Biochemist: The target is a (2Fe-2S) ferredoxin domain-containing protein from Anaerotruncus.

Target sequence: MKVLICIGSACHVNGSYRVRERFAELVRQNHLEDRVQLGSSICLGHCDQGVSIQVDGRLITGVTPENAESVFENHILKEAG

Starting antibody Fv, numbered sequentially along each chain: VH: DVQLQESGPSLVKPSQTLSLTCSVTGDSVSSNYWSWIRKFPGNRLEYMGYVSYSGGTEYNPSLKSRISITRDTSKNQYYLDLNSVTTEDTATYYCANGTLQYWGQGTLVTVSA VL: DIVLTQSPATLSVTPGNSVSLSCRASQSIETDLHWYQQKSHESPRLLIKFANTRMSGIPSRFSGSGSGTDFTLSINSVETEDFGMYFCQQSNVIIFTFGGGTKLEIK

Predicted starting complex, target first:
Amino acid sequence: MKVLICIGSACHVNGSYRVRERFAELVRQNHLEDRVQLGSSICLGHCDQGVSIQVDGRLITGVTPENAESVFENHILKEAG
Amino acid sequence: DVQLQESGPSLVKPSQTLSLTCSVTGDSVSSNYWSWIRKFPGNRLEYMGYVSYSGGTEYNPSLKSRISITRDTSKNQYYLDLNSVTTEDTATYYCANGTLQYWGQGTLVTVSA
Amino acid sequence: DIVLTQSPATLSVTPGNSVSLSCRASQSIETDLHWYQQKSHESPRLLIKFANTRMSGIPSRFSGSGSGTDFTLSINSVETEDFGMYFCQQSNVIIFTFGGGTKLEIK
């Protein structure tokens, strides 16, 4: 599973690096290093509403540091786990 | 089919402003991120910065606010302005998309008295 | 800034032999490491994205591996068309940075 996190200027203002740190912690805590590959990209699309991410190419918007754990559980852990 | 092409002067005098244009075809300047990169003599590559689909920018701190990247969506072009150049700014300048997959041909700019 | 250190600076090889090029990051960049080839008078060509994903049209003799701080580009059975410069680039943090390059030349 590949998870890309947008790090362009709009996503940066919305906490994209904090989202990435939280996802990295969750991957480690759930022992998913072999099944979930995190990456970063500048060009993921619409970042008006929080941080944009892609999970195996599927766009998810509105991610924030505050909801990152819930997004991870619903869209990453459930499918990887 | 994304194509990028740099244009501008090949010789600039010290203390002047280096101004380059990137013409984009096959994609819209208003819908993506667009970058400038330069390659110095000796093969060192430096990422200079980008302009986003919303007009937002992020610049390499090493350029000390000498840099401006702007766009004209009606011409489907974006631009590099580098102020107060010195001979150390002599390099080949490239435009590229945000993910650095599509690159222009590159243009050599020499800064010399 | 994330510093990328490439080694060796120059690699001389007889066509048909295999080589490995190293890129080391000054801090973990997870898998956000990309490899480019640049031949004389050409623009950089993206070979491998995200450490190990070969771009469409790139020969299978090119492969990438690594994560964290240590990354490798491998070329099995080098061909004469492979000679040129090779650069790594990180996308973990804006501003992106490049390695100093490895020159692959004929022995």
């Amino acid at each position: 599973m590949k998870v890309l996190i947008c790090i362009g200027s709009a996503c940066h203002v919305n906490g994209s690096y904090r989202v990435r740190e939280r996802f990295a912690e969750l991957v480690r805590q759930n022992h998913l290093e072999d099944r979930v590959q995190l990456g970063s990209s500048i060009c993921l699309g619409h970042c008006d509403q929080g941080v944009s991410i892609q999970v195996d190419g599927r766009l998810i918007t509105g991610v924030t540091p505050e909801n990152a754990e819930s997004v991870f559980e619903n869209h990453i852990l459930k499918e990887a786990g | 089919d994304v194509q990028l092409q740099e244009s501008g002067p090949s010789l600039v005098k010290p203390s002047q402003t280096l101004s380059l244009t990137c013409s984009v075809t096959g994609d819209s300047v208003s819908s993506n991120y667009w970058s400038w990169i330069r390659k110095f003599p000796g093969n060192r590559l430096e990422y200079m910065g980008y302009v986003s689909y919303s007009g937002g920018t992020e610049y390499n701190p090493s350029l000390k606010s000498r840099i401006s990247i702007t766009r004209d969506t009606s011409k489907n072009q974006y631009y590099l302005d580098l102020n107060s150049v010195t001979t150390e700014d002599t390099a080949t300048y490239y435009c590229a998309n945000g993910t650095l997959q599509y690159w222009g041909q590159g243009t050599l700019v020499t800064v010399s008295a | 800034d994330i510093v990328l250190t490439q080694s060796p600076a120059t690699l001389s090889v007889t066509p048909g032999n295999s080589v490995s090029l190293s890129c080391r990051a000054s801090q973990s960049i997870e898998t956000d490491l990309h490899w480019y080839q640049q031949k004389s008078h050409e623009s950089p060509r993206l070979l491998i994205k995200f450490a190990n994903t070969r771009m469409s049209g790139i020969p299978s003799r090119f492969s990438g591996s690594g994560s964290g701080t240590d990354f490798t580009l491998s070329i099995n059975s080098v061909e004469t068309e492979d000679f040129g410069m090779y650069f790594c680039q990180q996308s973990n943090v804006i501003i992106f940075t490049f390695g100093g390059g490895t020159k692959l030349e004929i022995k």

Structural biologist: All the structures and binding changes here are computed predictions, not measurements.

Biochemist: Up, down or flat: binding after VL E30L/I94L?

Structural biologist: Up, in the prediction, so this becomes the parent sequence. VL Glu30 only grazes target Arg20, Ala24 and Leu38, whereas leucine rests against Arg20 and Leu38, plausibly suiting their hydrocarbon portions. VL Leu94 keeps isoleucine's contacts with target Ile7 and Ile42. Neither replacement can be credited separately.

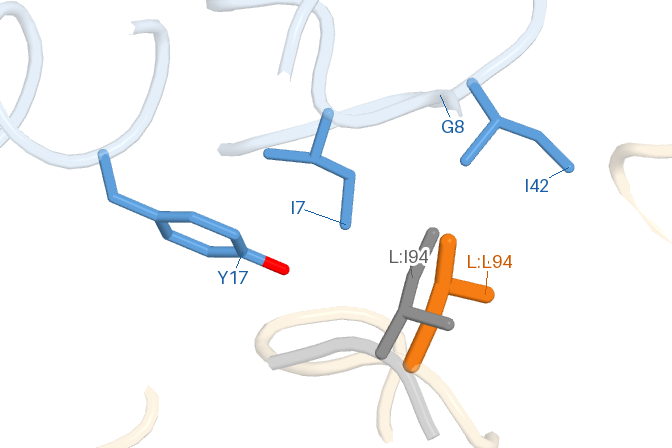
VL I94L, with the old side chain gray, the new one orange, and target Ile7, Gly8, Tyr17 and Ile42 blue. Only one of the repeated predictions is pictured each time, with dashes for its possible hydrogen bonds; the discussion ignores those that don't recur across predictions.

Biochemist: Would you expect VH E58Y to destabilise the complex?

Structural biologist: Yes, probably severely, so the parent sequence stays. No reliable binding arrangement emerges with tyrosine. VH Glu58, in CDR-H2, has no consistent target contact here, so the contacts don't explain the loss.

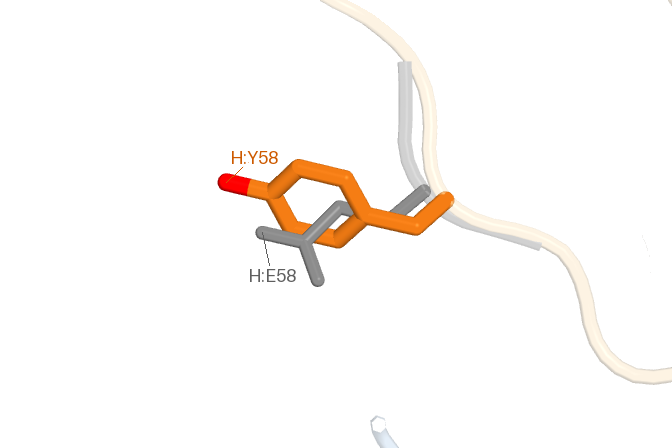
VH E58Y overlaid on the parent's pose, with no target residue near enough to draw.

Biochemist: True or false: VH S52H with VL N52Q strengthens binding.

Structural biologist: False; predicted binding gets much weaker, and we keep neither. VH Ser52 brushes target Ser9, and VL Asn52 hydrogen-bonds to target Lys2. Larger side chains may fit these spots poorly, but the mutant cannot be placed with confidence.

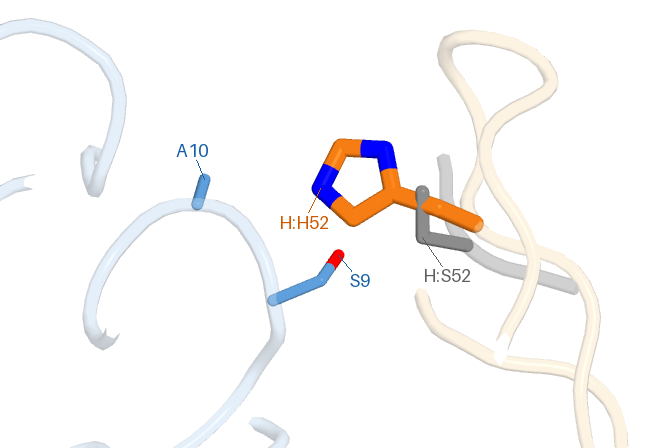
VH S52H overlaid on the parent's pose, beside target Ser9 and Ala10.

Biochemist: Should VH Y33R/Y50L with VL L30A go into the affinity-maturation round?

Structural biologist: No; it is predicted to undermine binding badly, leaving no convincing complex. In the parent sequence, VH Tyr33 lies against target Gly8 and Ile42, VH Tyr50 hydrogen-bonds to the target's Ser9 backbone, and VL Leu30 meets target Arg20 and Leu38. Removing the rings and shortening the leucine may cost too much complementary surface.

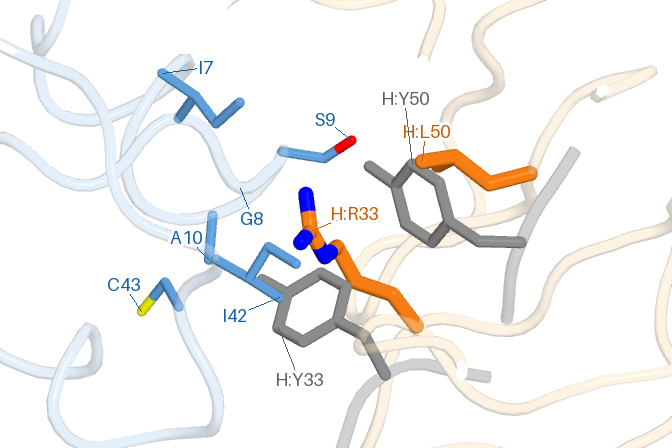
VH Y33R/Y50L near target Gly8, Ser9, Ile42 and Cys43.

Biochemist: Would VH Y53F with VL L30G/F50I make a stronger or weaker binder?

Structural biologist: Far weaker by prediction, with an uncertain placement, so it is dropped. VH Tyr53 only skims target Ala10 and Cys47, but VL Phe50 sits against target Leu4 and Ser40. Isoleucine may not reproduce that flat surface, and glycine removes the VL Leu30 side chain altogether.

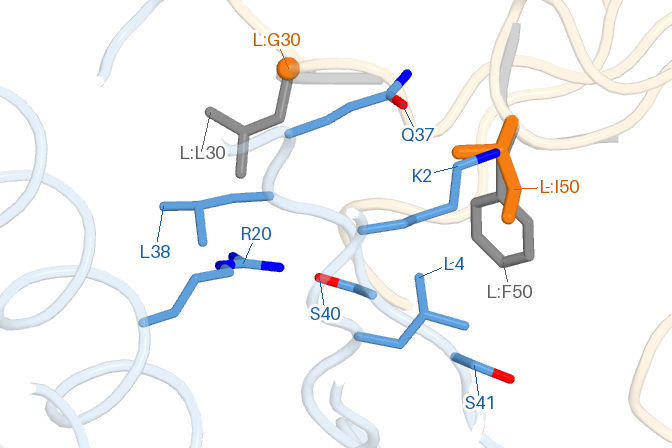
VL L30G/F50I overlaid on the parent's pose, near target Leu4, Arg20, Leu38 and Ser40.

Biochemist: Does binding go up, down or stay flat after VH Y33F with VL N52F/S91K?

Structural biologist: Sharply down, as modelled, with no trustworthy orientation; the parent sequence stands. VH Phe33 retains a ring, but VL Phe52 cannot make asparagine's side-chain hydrogen bonds, as to target Lys2. VL Lys91 adds length and charge where serine lightly touches target Ile7 and Ser40. Any of these could contribute.

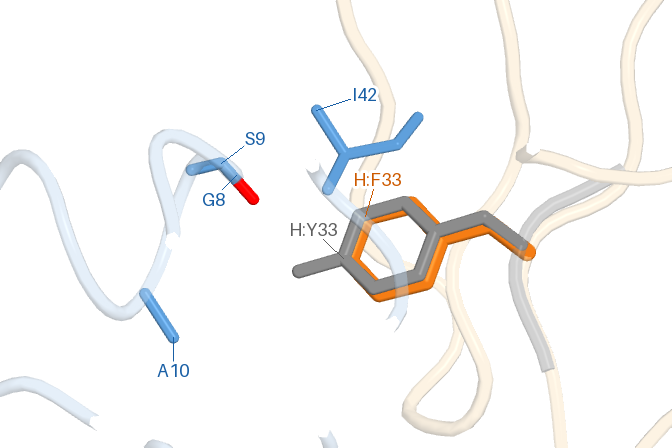
VH Y33F overlaid on the parent's pose, by target Gly8, Ser9, Ala10 and Ile42.

Biochemist: Would VH G98I with VL L30T/N92R destabilise the complex?

Structural biologist: Yes, a large loss is expected, so we leave it. VH Gly98 grazes target Ile42, VL Leu30 supplies nonpolar contact, and the VL Asn92 backbone hydrogen-bonds to target Arg20. Crowding by isoleucine, poorer packing by threonine or repulsion between arginines are all possible, but the mutant's geometry is unresolved.

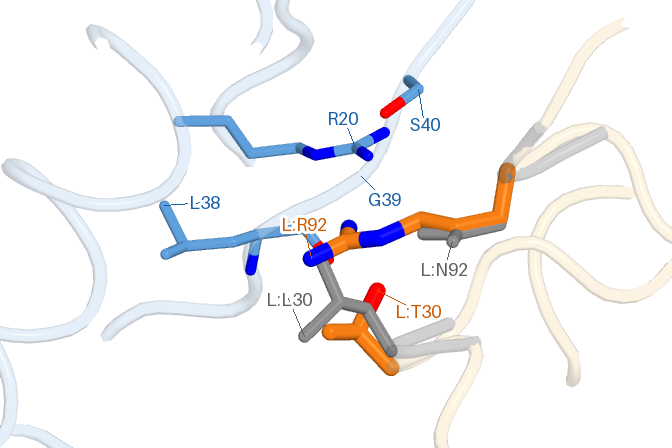
VL L30T/N92R overlaid on the parent's pose, near target Arg20, Leu38, Gly39 and Ser40.

Biochemist: True or false: VH Y33N with VL T31S/V93E strengthens binding.

Structural biologist: True, predicted binding improves, giving a new parent sequence. In CDR-H1, the smaller Asn33 gives up target Gly8, keeps Ile42 and hydrogen-bonds to the Cys43 backbone. VL Ser31 trades threonine's bond to the target's Leu38 backbone for contact with Gln37. VL Glu93, like valine, hardly engages target Ile7 and Tyr17.

Elsewhere, VH Tyr53 settles against target Cys43 and Leu44, and the VL Phe50 backbone bonds to target Gln37. The gain may therefore reflect a broader adjustment of the interface.

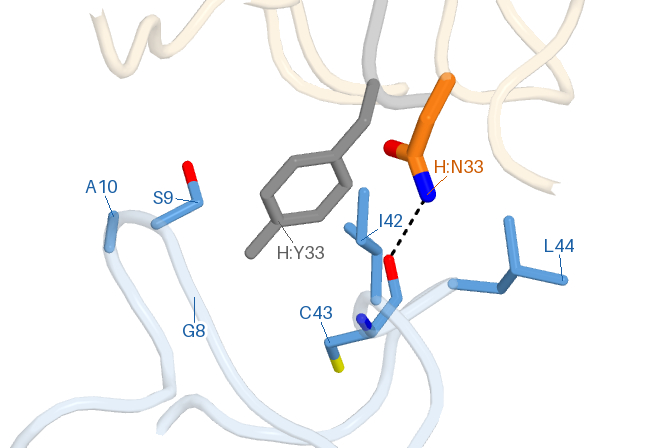
VH Y33N among target Gly8, Ile42, Cys43 and Leu44.

Biochemist: Does the reversion VL S31T belong in the maturation round?

Structural biologist: No; modelled binding falls steeply, with no dependable fit. This isolates VL Ser31, against target Gln37, as important in this background. Earlier designs accommodate threonine, so its extra methyl may be troublesome only in the adjusted interface.

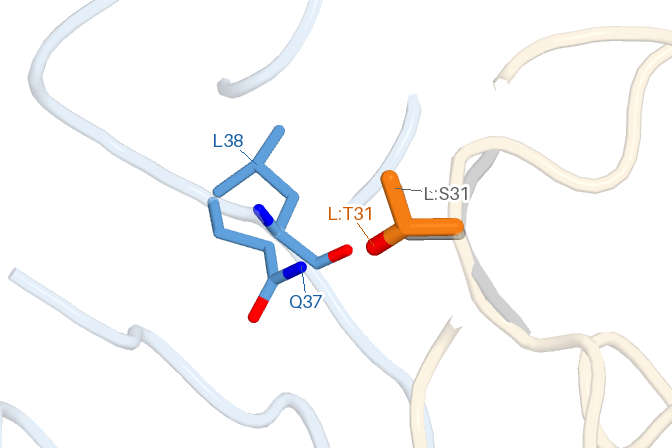
VL S31T overlaid on the parent's pose, beside target Gln37 and Leu38.

Biochemist: Stronger or weaker with VH S52T and VL F96L?

Structural biologist: Much weaker, the prediction says, so neither is kept. Neither serine nor threonine at VH 52 makes lasting contact. VL Phe96, in CDR-L3, presses against target Ile42, which leucine scarcely reaches, and VH Tyr53 loses target Cys43. Looser packing is a plausible cause, though the replacements aren't separated.

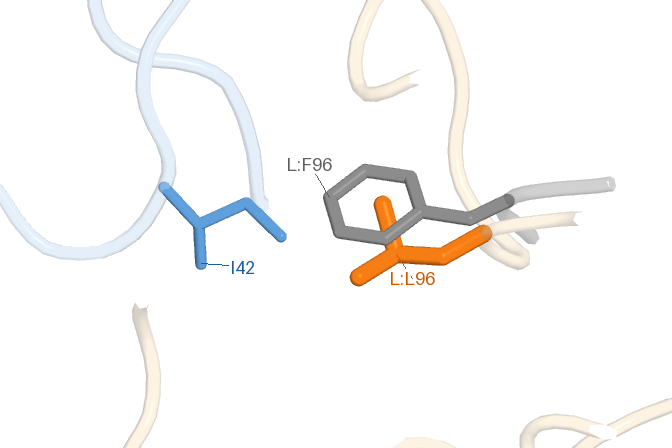
VL F96L next to target Ile42.

Biochemist: Up, down or flat after VH Y53E?

Structural biologist: Far down in predicted binding, so tyrosine stays. It now spreads across target Cys11, Cys43, Leu44 and Gly45. Charged glutamate probably substitutes poorly for a broad ring on this uncharged patch, although its own contacts can't be assigned.

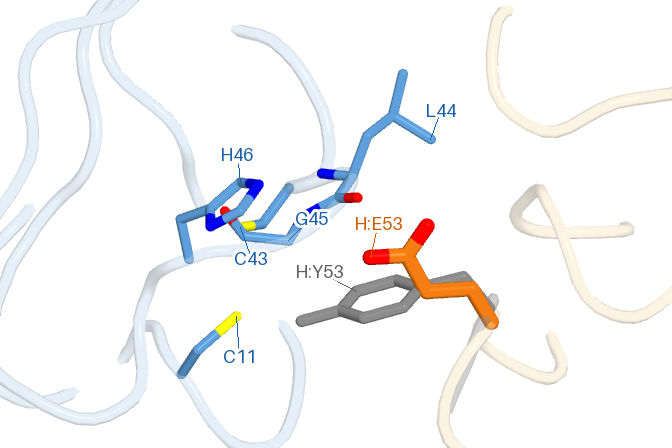
VH Y53E overlaid on the parent's pose, by target Cys11, Cys43, Leu44 and Gly45.

Biochemist: Would you expect VL S91N to destabilise the complex?

Structural biologist: No, it is predicted to stabilise it, and this becomes the parent sequence. In CDR-L3, Ser91 just brushes target Ile7 and Ser40, while asparagine hydrogen-bonds to the Ser40 backbone. The longer, neutral amide seems to reach that strand well enough to outweigh VL Leu94 losing contact with target Ile42.

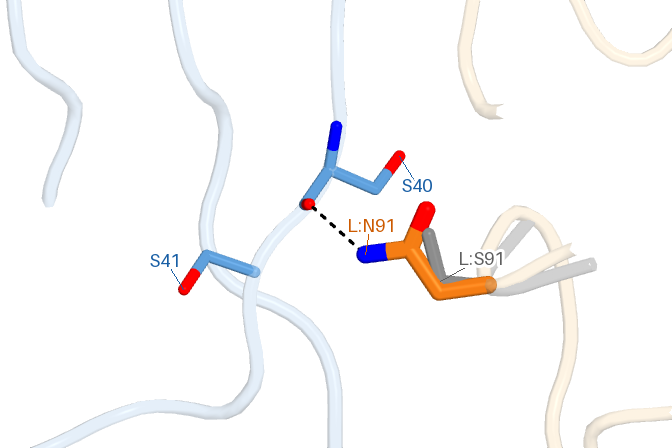
VL S91N beside target Ser40 and Ser41.

Biochemist: True or false: VL F50S strengthens binding.

Structural biologist: False; computed binding gets far weaker, with no credible placement, so phenylalanine remains. In CDR-L2, it covers target Leu4 and Gly39, and its backbone bonds to Gln37. Serine has the same backbone groups, which suggests the missing ring is what matters.

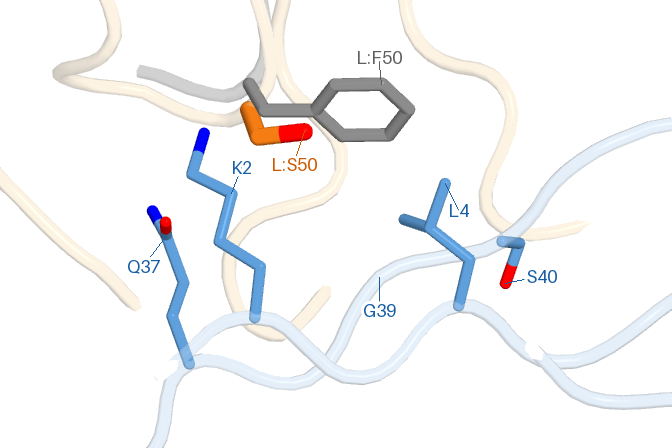
VL F50S near target Leu4, Gln37, Gly39 and Ser40.

Biochemist: Should VH N33W with VL S31W/D32L enter the maturation round?

Structural biologist: No; binding is expected to suffer greatly, and the complex is poorly defined. VL Asp32 nestles against target Gly39 and Ser40, hydrogen-bonding to the latter's backbone and side chain, which a leucine side chain cannot do. The tryptophans might also disrupt VH Asn33's bond to target Cys43 and crowd target Gln37.

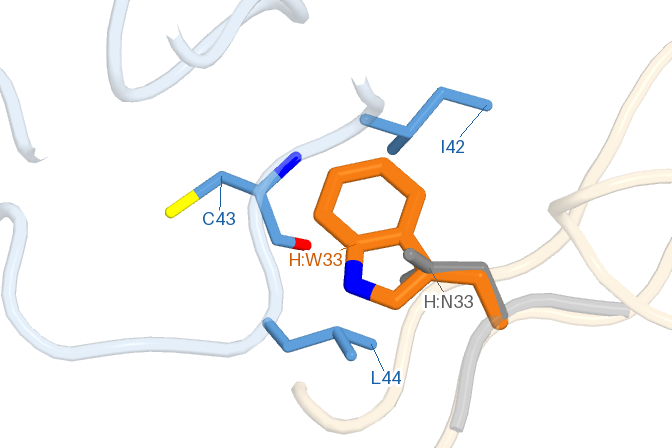
VH N33W overlaid on the parent's pose, by target Ile42, Cys43 and Leu44.

Biochemist: If VH E58Y were made in the current parent sequence, would it bind more strongly or more weakly?

Structural biologist: Far more weakly, as predicted, again without a reliable arrangement, so glutamate stays. VH Glu58 now hydrogen-bonds to target Ser9. Tyrosine also does badly before that bond appears, so losing it is unlikely to be the whole explanation.

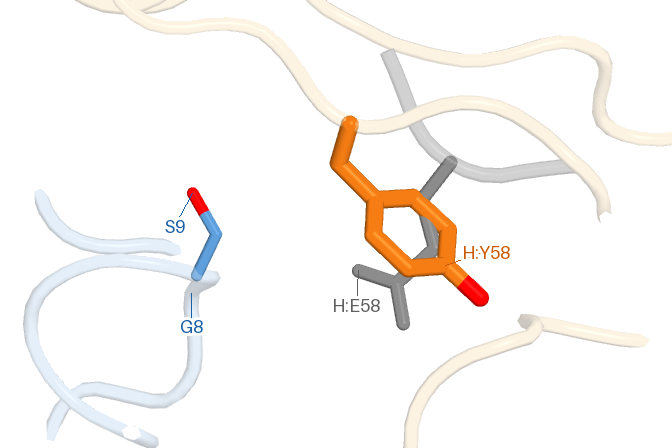
VH E58Y near target Gly8 and Ser9.

Biochemist: Up, down or flat: binding after VH E58L/G98S with VL N92D?

Structural biologist: Well down, a large predicted loss with no clear binding mode, so it is set aside. Leucine cannot keep VH Glu58's bond to target Ser9, and serine adds bulk near target Ile42. VL Asn92 bonds to target Arg20 through its backbone, which aspartate could preserve, so its part is unclear.

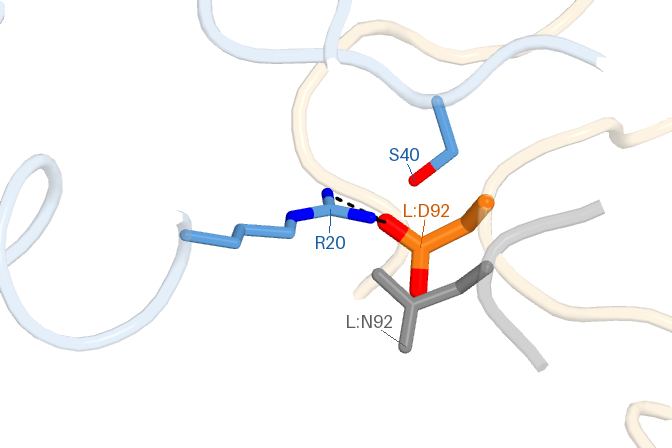
VL N92D beside target Arg20 and Ser40.

Biochemist: Which design comes out best overall?

Structural biologist: The one carrying VH Y33N and VL E30L/T31S/S91N/V93E/I94L. It is predicted to bind far better than the start, with moderate confidence in its interface.

Its sequence: VH: DVQLQESGPSLVKPSQTLSLTCSVTGDSVSSNNWSWIRKFPGNRLEYMGYVSYSGGTEYNPSLKSRISITRDTSKNQYYLDLNSVTTEDTATYYCANGTLQYWGQGTLVTVSA VL: DIVLTQSPATLSVTPGNSVSLSCRASQSILSDLHWYQQKSHESPRLLIKFANTRMSGIPSRFSGSGSGTDFTLSINSVETEDFGMYFCQQNNELIFTFGGGTKLEIK

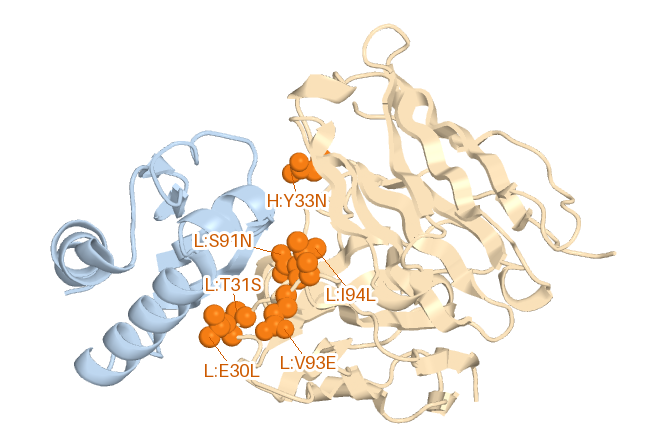
The final complex, with the target pale blue, the binder pale orange and side chains that differ from the start as orange spheres.

Biochemist: What does this target want from a binder?

Structural biologist: The predictions favor aromatic packing around well-placed polar groups. VH Tyr50 and VL Phe96 meet target Ile42, VH Tyr53 covers the target's Cys43–Gly45 loop, and VL Phe50 covers target Leu4 and Gly39. VL Leu30 adds aliphatic contact with target Arg20.

Compact polar residues suit the target's accessible backbone: VH Asn33 at Cys43, and VL Asp32 and Asn91 at Ser40. Around them, VH Glu58 bonds to target Ser9, the VL Asn92 backbone to target Arg20, and VL Asn52 to target Gln37, beside a small VL Ser31.

They disfavor losing the rings at VH 53 or VL 50, tyrosine at VH 58 and, once the interface has adjusted, threonine at VL 31. Bulky replacements at the compact polar positions also look risky, though that evidence comes only from combined mutants.